# Nanobody variants against a Mesorhizobium AraC/XylS-type protein

The target is an HTH araC/xylS-type domain-containing protein from an unclassified Mesorhizobium.

Target sequence: MSAIIVSRLLALTPRSVLRRRVERARILLRQGDLNTSEVAELTGFAHQSHLAHWMRREIGQTPRDLRRAQPPK

Starting nanobody, numbered sequentially along the chain: QVQLVESGGGLVQAGDSLRLSCAASGRTIIVFVIAWFRQAPGKEREFVAAIDALDDITYYADSVRGRFTISKDNAKNTVNLRMNSLKSEDTAIYYCAAKYVHADTKVPYPSSYNYWGQGTQVTVSS

Backbone model:
């Protein structure tokens, strides 16, 4: 019987997982297609305040900062 | 709007190799886990392989490990599946799918994927 095999990097640290989530969130916010609540949900944060807290700590910017840099549609 | 288009399917003989491509548009692939699934007639859709395109973490079904290789090309915004040592049981429609990453445990489950291509047929004759 075959099982699904994760072939490497199974032992990611909690901090490296968090950094990956923040980096994805940053990219999505800069694109401007999704609101901050949607981005938080899609990147694995409990809510937009949770995303904002960790984004500020990890990259020095908040979702508000990144969205302020984007023109309105 | 995110769109996925598969290419590279065809009719080959057992033992041959084939390379499938999944071209994504509308968003950079680095925000996705991109996976290949396959479905043979009368069977459930089955996980084949996936890649987290930001950090290149790869996942393989046991039935294809060692024979198939998933990779990305950021410049072309594509994910590729190189299939070596093909067998008749690899015959299926192959689908590309994409999900935003927030849980690794859902990688092999089709219901966790937000975007799907239309599929490309791979037929392996003996």
């Amino acid at each position: 019987m075959s099982a699904i095999i994760v072939s490497r990097l199974l032992a990611l640290t909690p901090r490296s997982v968090l950094r990956r989530r923040v980096e994805r969130a940053r990219i999505l916010l800069r694109q401007g297609d999704l609101n901050t609540s949607e981005v938080a949900e899609l990147t694995g944060f409990a809510h937009q305040s949770h995303l904002a807290h960790w984004m500020r700590r990890e990259i020095g910017q908040t979702p508000r900062d990144l969205r302020r840099a984007q023109p309105p549609k | 709007q995110v769109q996925l288009v598969e290419s590279g399917g065809g009719l080959v003989q057992a033992g041959d190799s084939l390379r499938l491509s999944c071209a994504a548009s509308g968003r950079t692939i680095i925000v996705f886990v991109i996976a290949w699934f396959r479905q043979a007639p009368g069977k459930e859709r089955e996980f084949v392989a996936a890649i987290d395109a930001l950090d290149d973490i790869t996942y393989y079904a046991d039935s294809v490990r060692g024979r198939f290789t998933i990779s990305k090309d950021n410049a072309k915004n594509t994910v590729n599946l190189r299939m070596n040592s093909l067998k008749s049981e690899d015959t299926a429609i192959y689908y590309c799918a994409a999900k935003y990453v927030h849980a690794d445990t859902k990688v092999p489950y089709p219901s966790s994927y937000n975007y799907w291509g239309q599929g490309t047929q791979v037929t392996v004759s003996s």

All structures and effects on binding described here are computed predictions, not measurements.

## 1. Val101Leu

The starting design has no reliable pose, so Val101 in the binder's CDR3 has no known partner. What does lengthening it to leucine do?

Prediction: The variant ranks about the same, and the starting design stays. The slightly larger hydrophobic side chain leaves the pose unsettled.

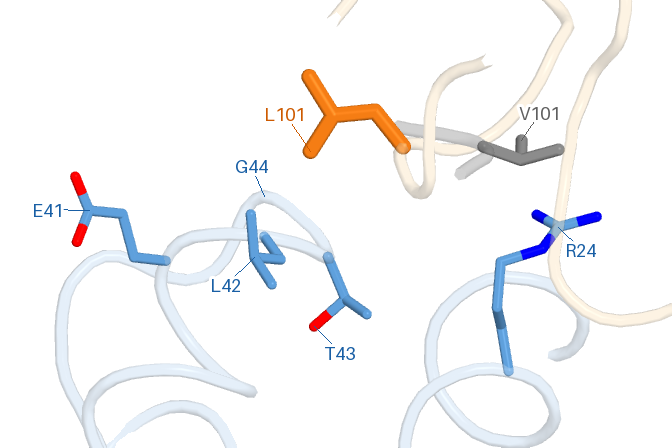
Val101Leu near target Arg24, Glu41 and Leu42, with the old side chain gray, the new one orange and target residues blue. In every panel, a dashed line is a polar contact in that particular model; the text goes by what most predictions agree on, which may be fewer bonds.

## 2. Asp55Leu

Asp55, in the binder's CDR2, also has no assignable contacts. What if a hydrophobic leucine replaces its negative charge?

Prediction: The ranking is essentially unchanged, and the substitution is not kept. With neither design reliably placed, this says little about what the position needs.

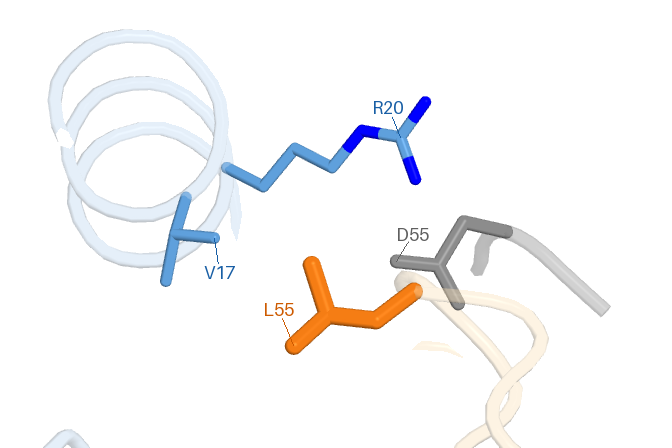
Asp55Leu with target Val17 and Arg20.

## 3. Asp52Phe and Tyr100Arg

Neither Asp52 in CDR2 nor Tyr100 in CDR3 has established contacts. How does the binder fare when the first becomes aromatic and the second positively charged?

Prediction: It ranks lower than the starting design. The pose remains uncertain, and either substitution could be responsible.

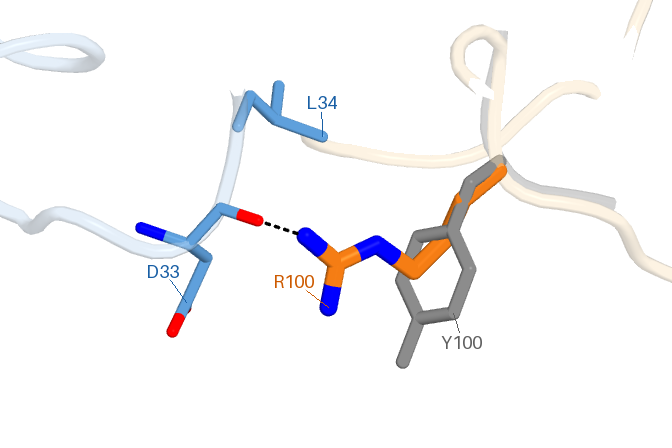
Tyr100Arg with target Asp33 and Leu34, the old binder laid onto the new pose.

## 4. Tyr100Gln

What happens when the binder's Tyr100, still without a known partner, alone becomes a flexible, polar glutamine?

Prediction: The modelled interface deteriorates. No trustworthy contacts explain this, but the single substitution suggests that the aromatic ring is useful.

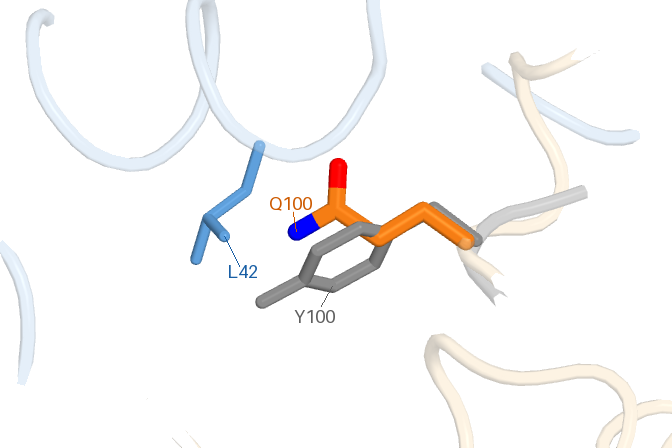
Tyr100Gln with target Leu42, the old binder laid onto the new pose.

## 5. Ile30Val

Ile30 sits in the binder's CDR1, with its contacts unresolved. Does trimming it to valine matter?

Prediction: The ranking barely moves. This conservative change yields no dependable pose, and Ile30 stays.

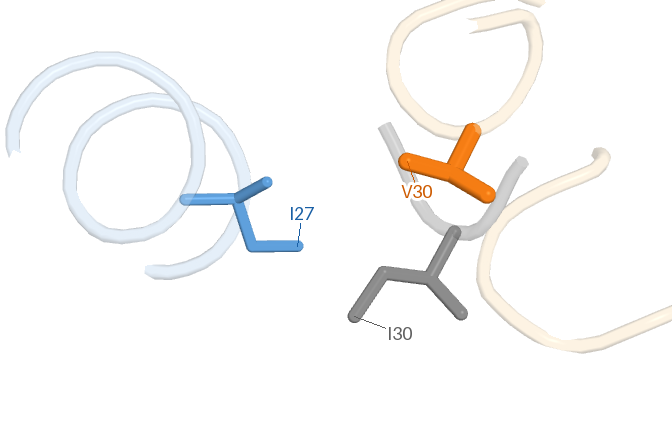
Ile30Val with target Ile27.

## 6. Asp52Asn and Asp104Thr

These binder aspartates, in CDR2 and CDR3, have no defined partners. What follows from making both neutral but still polar?

Prediction: The variant ranks lower and remains without a reliable pose. Losing negative charge may be unhelpful against an arginine-rich target, though the two effects cannot be separated.

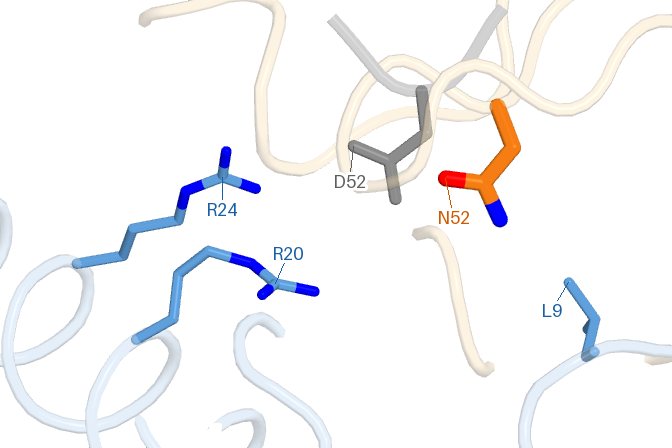
Asp52Asn with target Leu9, Arg20 and Arg24.

## 7. Leu54Val and Tyr100His

Contacts are unknown for the binder's Leu54, in CDR2, and for Tyr100. What if both shrink, with position 100 keeping a more polar ring?

Prediction: The modelled interface deteriorates. Both substitutions reduce hydrophobic surface, a possible cause that the uncertain pose cannot confirm.

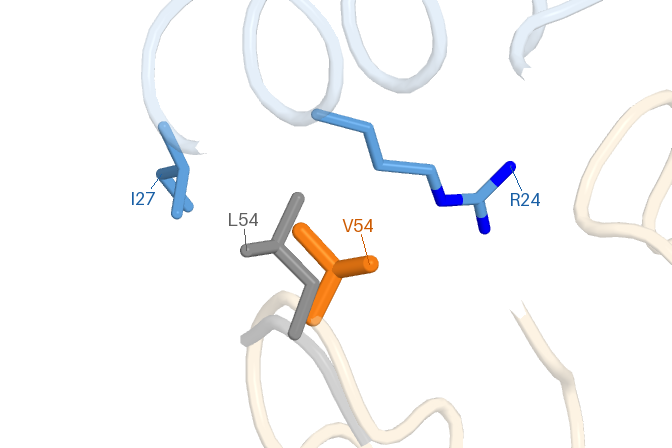
Leu54Val with target Arg24 and Ile27, the old binder laid onto the new pose.

## 8. Thr58Leu and Tyr100Trp

Like Tyr100, the binder's CDR2 residue Thr58 has no established contacts. How do larger, more hydrophobic side chains fare at both positions?

Prediction: The variant is roughly level with the starting design and is not kept. Its pose is still unclear. Tryptophan may preserve what tyrosine's ring offers, unless the two substitutions offset each other.

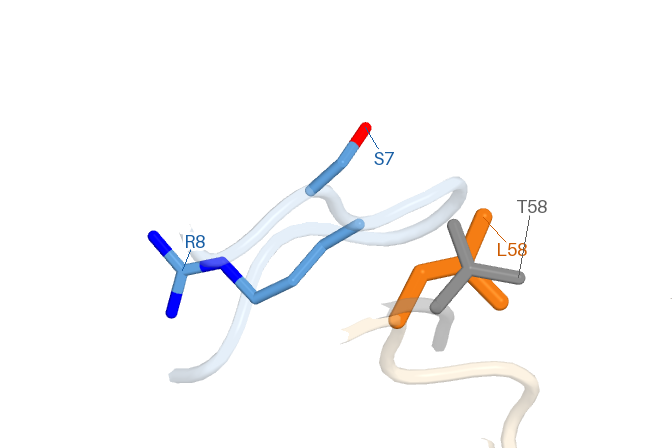
Thr58Leu with target Ser7 and Arg8.

## 9. Thr28Tyr and Leu54Asp

Thr28 in CDR1 and Leu54 in CDR2 have no known partners. What does the binder make of a ring at the first and an acid at the second?

Prediction: It ranks lower, with no settled pose to show why. Both variants that replace Leu54 have lost ground, but each carries another substitution.

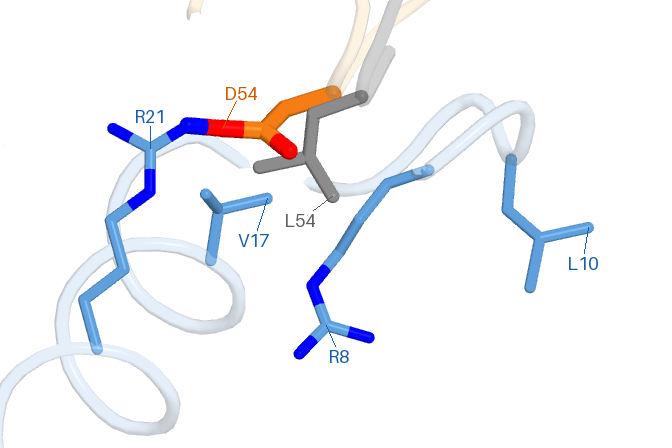
Leu54Asp with target Arg8, Leu10, Val17 and Arg21, the old binder laid onto the new pose.

## 10. His102Arg and Asn114Ser

His102 and Asn114, both in the binder's CDR3, have no assignable contacts. What comes of a long, positive side chain at 102 and a smaller polar one at 114?

Prediction: The modelled interface improves and a confident pose emerges, making this the best design so far. Arg102 forms a salt bridge with target Glu41 and rests against target Leu42, while Ser114 makes no consistent contact. Arginine's reach and charge offer a plausible explanation, but neither substitution is tested alone. Both are carried forward.

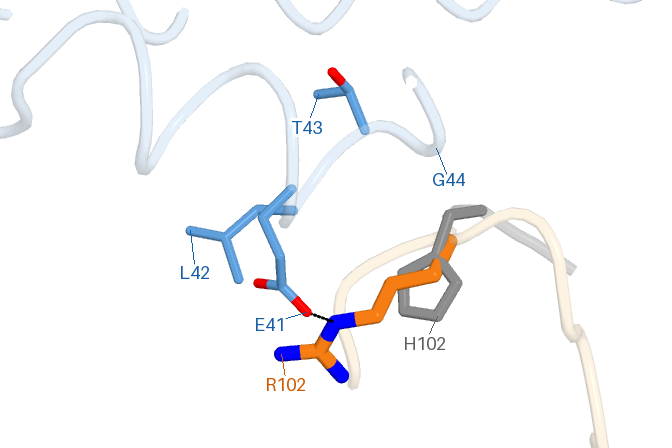
His102Arg with target Glu41, Leu42, Thr43 and Gly44.

## 11. Tyr100Phe and Arg102Thr

The binder's Tyr100 now lies against target Leu28 and Leu42, while Arg102 engages Glu41 and Leu42. What if Tyr100 loses its hydroxyl and Arg102 becomes threonine?

Prediction: The variant ranks far below the best design so far, and the pose becomes unreliable. Threonine is short and uncharged, so it could not keep the salt bridge. That is a likely cause, although the missing hydroxyl may also matter.

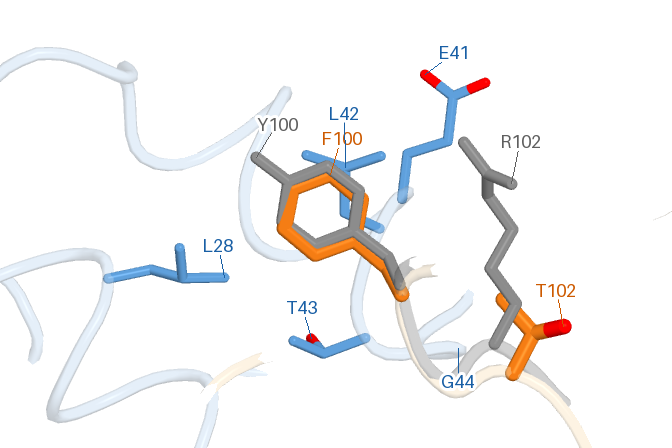
Arg102Thr and Tyr100Phe with target Leu28, Glu41 and Leu42.

## 12. Val31Arg and Thr58Ala

Val31 in the binder's CDR1 touches target Ile27 and Leu28, and Thr58 hydrogen-bonds through its backbone to target Ser7. How do arginine and alanine do in their places?

Prediction: The modelled interface deteriorates sharply, leaving no dependable pose. A long, charged residue probably suits Val31's hydrophobic patch poorly. Alanine retains the backbone groups at 58, but could still alter the local conformation.

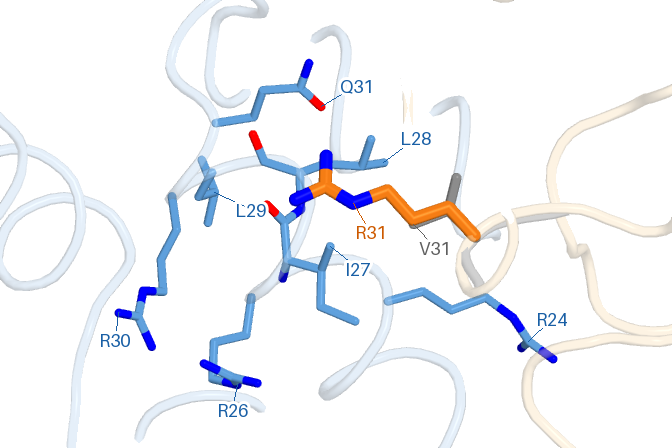
Val31Arg with target Arg24, Ile27 and Leu28, the variant laid onto the earlier design's pose.

## 13. Ile30Arg

The binder's Ile30 rests on Ile27 in a target helix. What does arginine do here?

Prediction: This variant ranks higher and becomes the best design so far. Arg30 keeps the Ile27 contact and adds a salt bridge to target Glu23, while binder Ile57 gains contact with target Leu10. Arginine's carbon chain apparently preserves the packing as its tip reaches an acid one helical turn away, something neither isoleucine nor valine can offer.

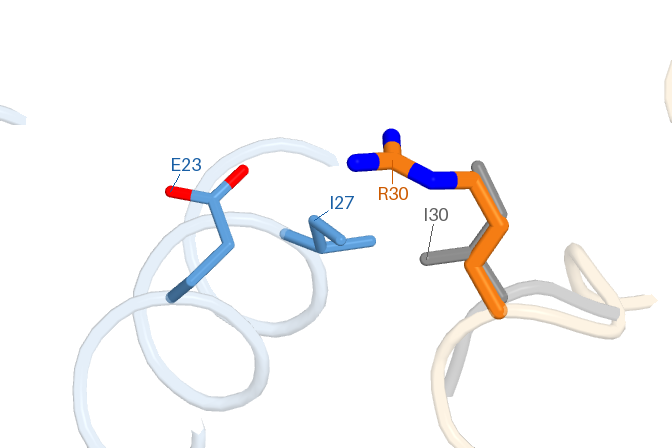
Ile30Arg with target Glu23 and Ile27.

## 14. Ile57Trp and Tyr100Gly

Ile57 in the binder's CDR2 touches target Leu10, and Tyr100 covers target Leu28 and Leu42. What if the first grows to tryptophan and the second loses its side chain?

Prediction: The ranking falls steeply, and the binder is no longer reliably placed. Glycine cannot cover the leucines and may loosen CDR3, while tryptophan may crowd its site. Either could account for the loss.

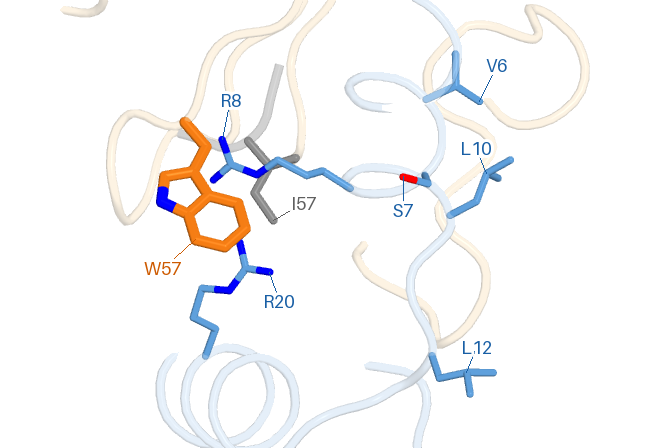
Ile57Trp with target Val6, Arg8 and Leu10.

## 15. Tyr100Val and Val101Glu

Beside Tyr100 and its two target leucines, the binder's Val101 leans on target Arg24. What is the effect of valine at 100 and glutamate at 101?

Prediction: The modelled interface deteriorates greatly. Val100 touches Leu42 and Thr43 but misses Leu28, and Glu101 lies against Arg24 without forming a salt bridge. Binder Gly26 and Arg27 lose target Gln31, Ile57 moves from Leu10 to Arg8, and Val31 gains a backbone hydrogen bond to Arg24. Valine seems too short to span the leucines, and the added charge brings no evident compensation.

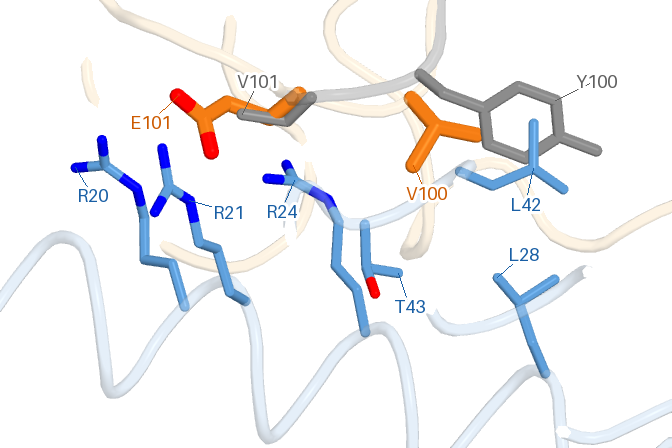
Val101Glu and Tyr100Val with target Arg24, Leu28, Leu42 and Thr43.

## 16. Asp55Tyr

The binder's Asp55 forms a salt bridge with target Arg20 and also touches Leu10. How does tyrosine compare?

Prediction: It ranks far lower, and confidence in the pose is lost. The missing charge pair, the added bulk or both are likely responsible. Leucine made little difference here earlier, perhaps because that design had no settled pose to lose.

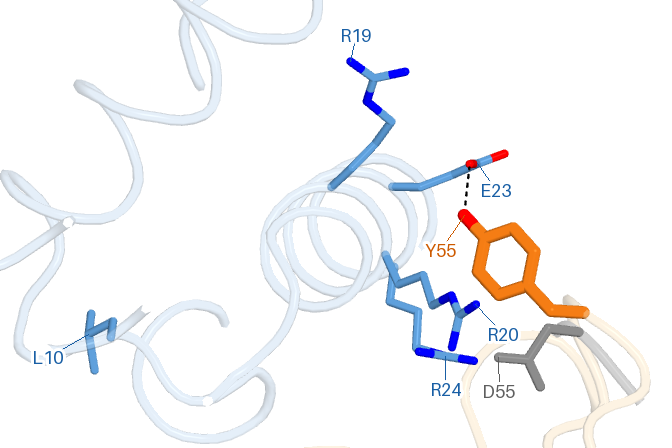
Asp55Tyr with target Leu10, Arg20 and Arg24.

## 17. Tyr59Ile and Pro108Asn

Tyr59 in the binder's CDR2 contacts target Ile4 and Val6, and Pro108 in CDR3 contacts Ile4. What happens with isoleucine at 59 and asparagine at 108?

Prediction: The modelled interface improves as the pose shifts, and both substitutions join the best design so far. Ile59 keeps Ile4, and binder Ile57 picks up Val6. Asn108 hydrogen-bonds to the backbone of target Ser2 and Ile4 and lies against Ala3 and Ile4. Binder Lys106 also meets Ala3, and Val107 pairs backbone to backbone with Ile4.

Unlike proline, asparagine can donate hydrogen bonds, which may help CDR3 hold the target's N-terminal loop. The smaller residue at 59 may make room, so the credit stays with the pair.

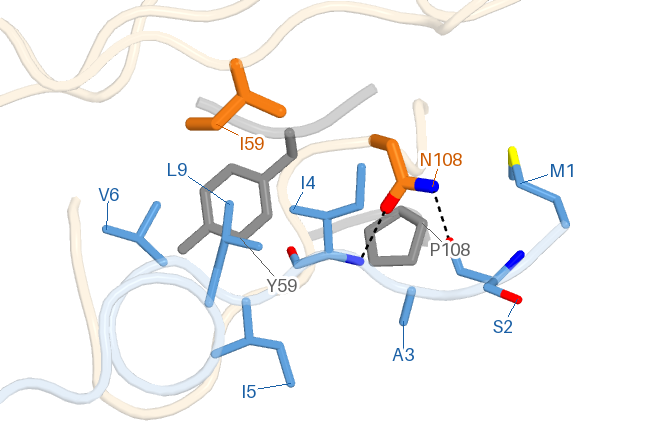
Pro108Asn and Tyr59Ile with target Ser2, Ala3, Ile4 and Val6.

## 18. Tyr100Arg

The binder's Tyr100 still spans target Leu28 and Leu42. What does arginine do as the only substitution?

Prediction: The variant drops far down the ranking and has no reliable pose. A flexible, charged side chain is probably a poor replacement for a broad ring on two leucines, in line with the earlier glutamine result.

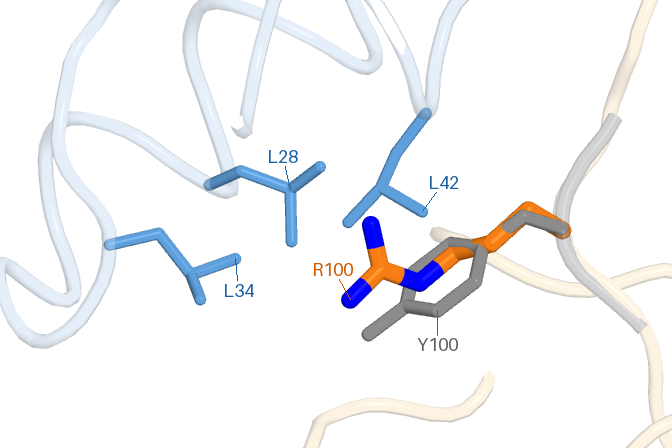
Tyr100Arg with target Leu28, Leu34 and Leu42, the variant laid onto the earlier design's pose.

## 19. Ile57Phe and Val101Leu

The binder's Ile57 sits against target Val6 and Leu10, and Val101 against target Arg24. What if both grow while staying hydrophobic?

Prediction: The modelled interface deteriorates severely. Phe57 only grazes Arg8, and Leu101 contacts Arg20 instead of Arg24. Binder Tyr109 loses its packing with target Met1, while binder Arg30 gains a backbone hydrogen bond to Arg24. Extra bulk seems to disturb a close fit. Val101Leu alone was neutral, but only in the unsettled starting design, so it cannot be cleared.

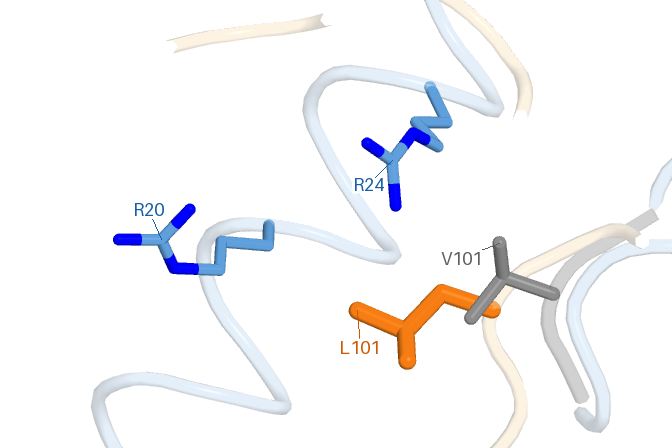
Val101Leu with target Arg20 and Arg24.

## What this target wants from a binder

The best design overall is variant 17, carrying Ile30Arg, Tyr59Ile, His102Arg, Pro108Asn and Asn114Ser. It ranks far above the start, with a confident predicted interface.

Final sequence: QVQLVESGGGLVQAGDSLRLSCAASGRTIRVFVIAWFRQAPGKEREFVAAIDALDDITIYADSVRGRFTISKDNAKNTVNLRMNSLKSEDTAIYYCAAKYVRADTKVNYPSSYSYWGQGTQVTVSS

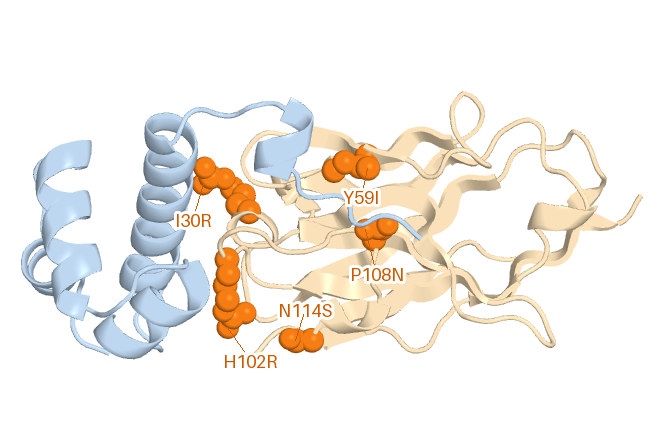
The final complex, with the target pale blue, the binder pale orange and side chains that differ from the start as orange spheres.

The predictions favor hydrophobic cover for the target's helices: a large aromatic residue at binder position 100 over Leu28 and Leu42, compact Val31 against Ile27 and Leu28, and Ile57 against Val6 and Leu10. Binder Leu54 and Val101 lie along target Arg24.

Around this packing, they favor complementary charges. Binder Asp52, Asp55 and Asp104 pair with target Arg24, Arg20 and Arg8, respectively, while binder Arg27 and Arg30 pair with target Asp33 and Glu23. Arg102 rests on Leu42 and, in the final pose, hydrogen-bonds to the backbone of Glu41 instead of forming its earlier salt bridge.

At the target's N-terminal loop, the favored binder offers hydrogen bonds to the exposed backbone through Val107, Asn108 and Tyr109, with Ile59 against Ile4.

The clearest things to avoid, each predicted from a single substitution, are glutamine or arginine at 100 and tyrosine at 55. Paired substitutions also caution, less firmly, against aromatic bulk at 57, arginine at 31, a short residue at 100 or 102, and replacing Asp52 or Leu54.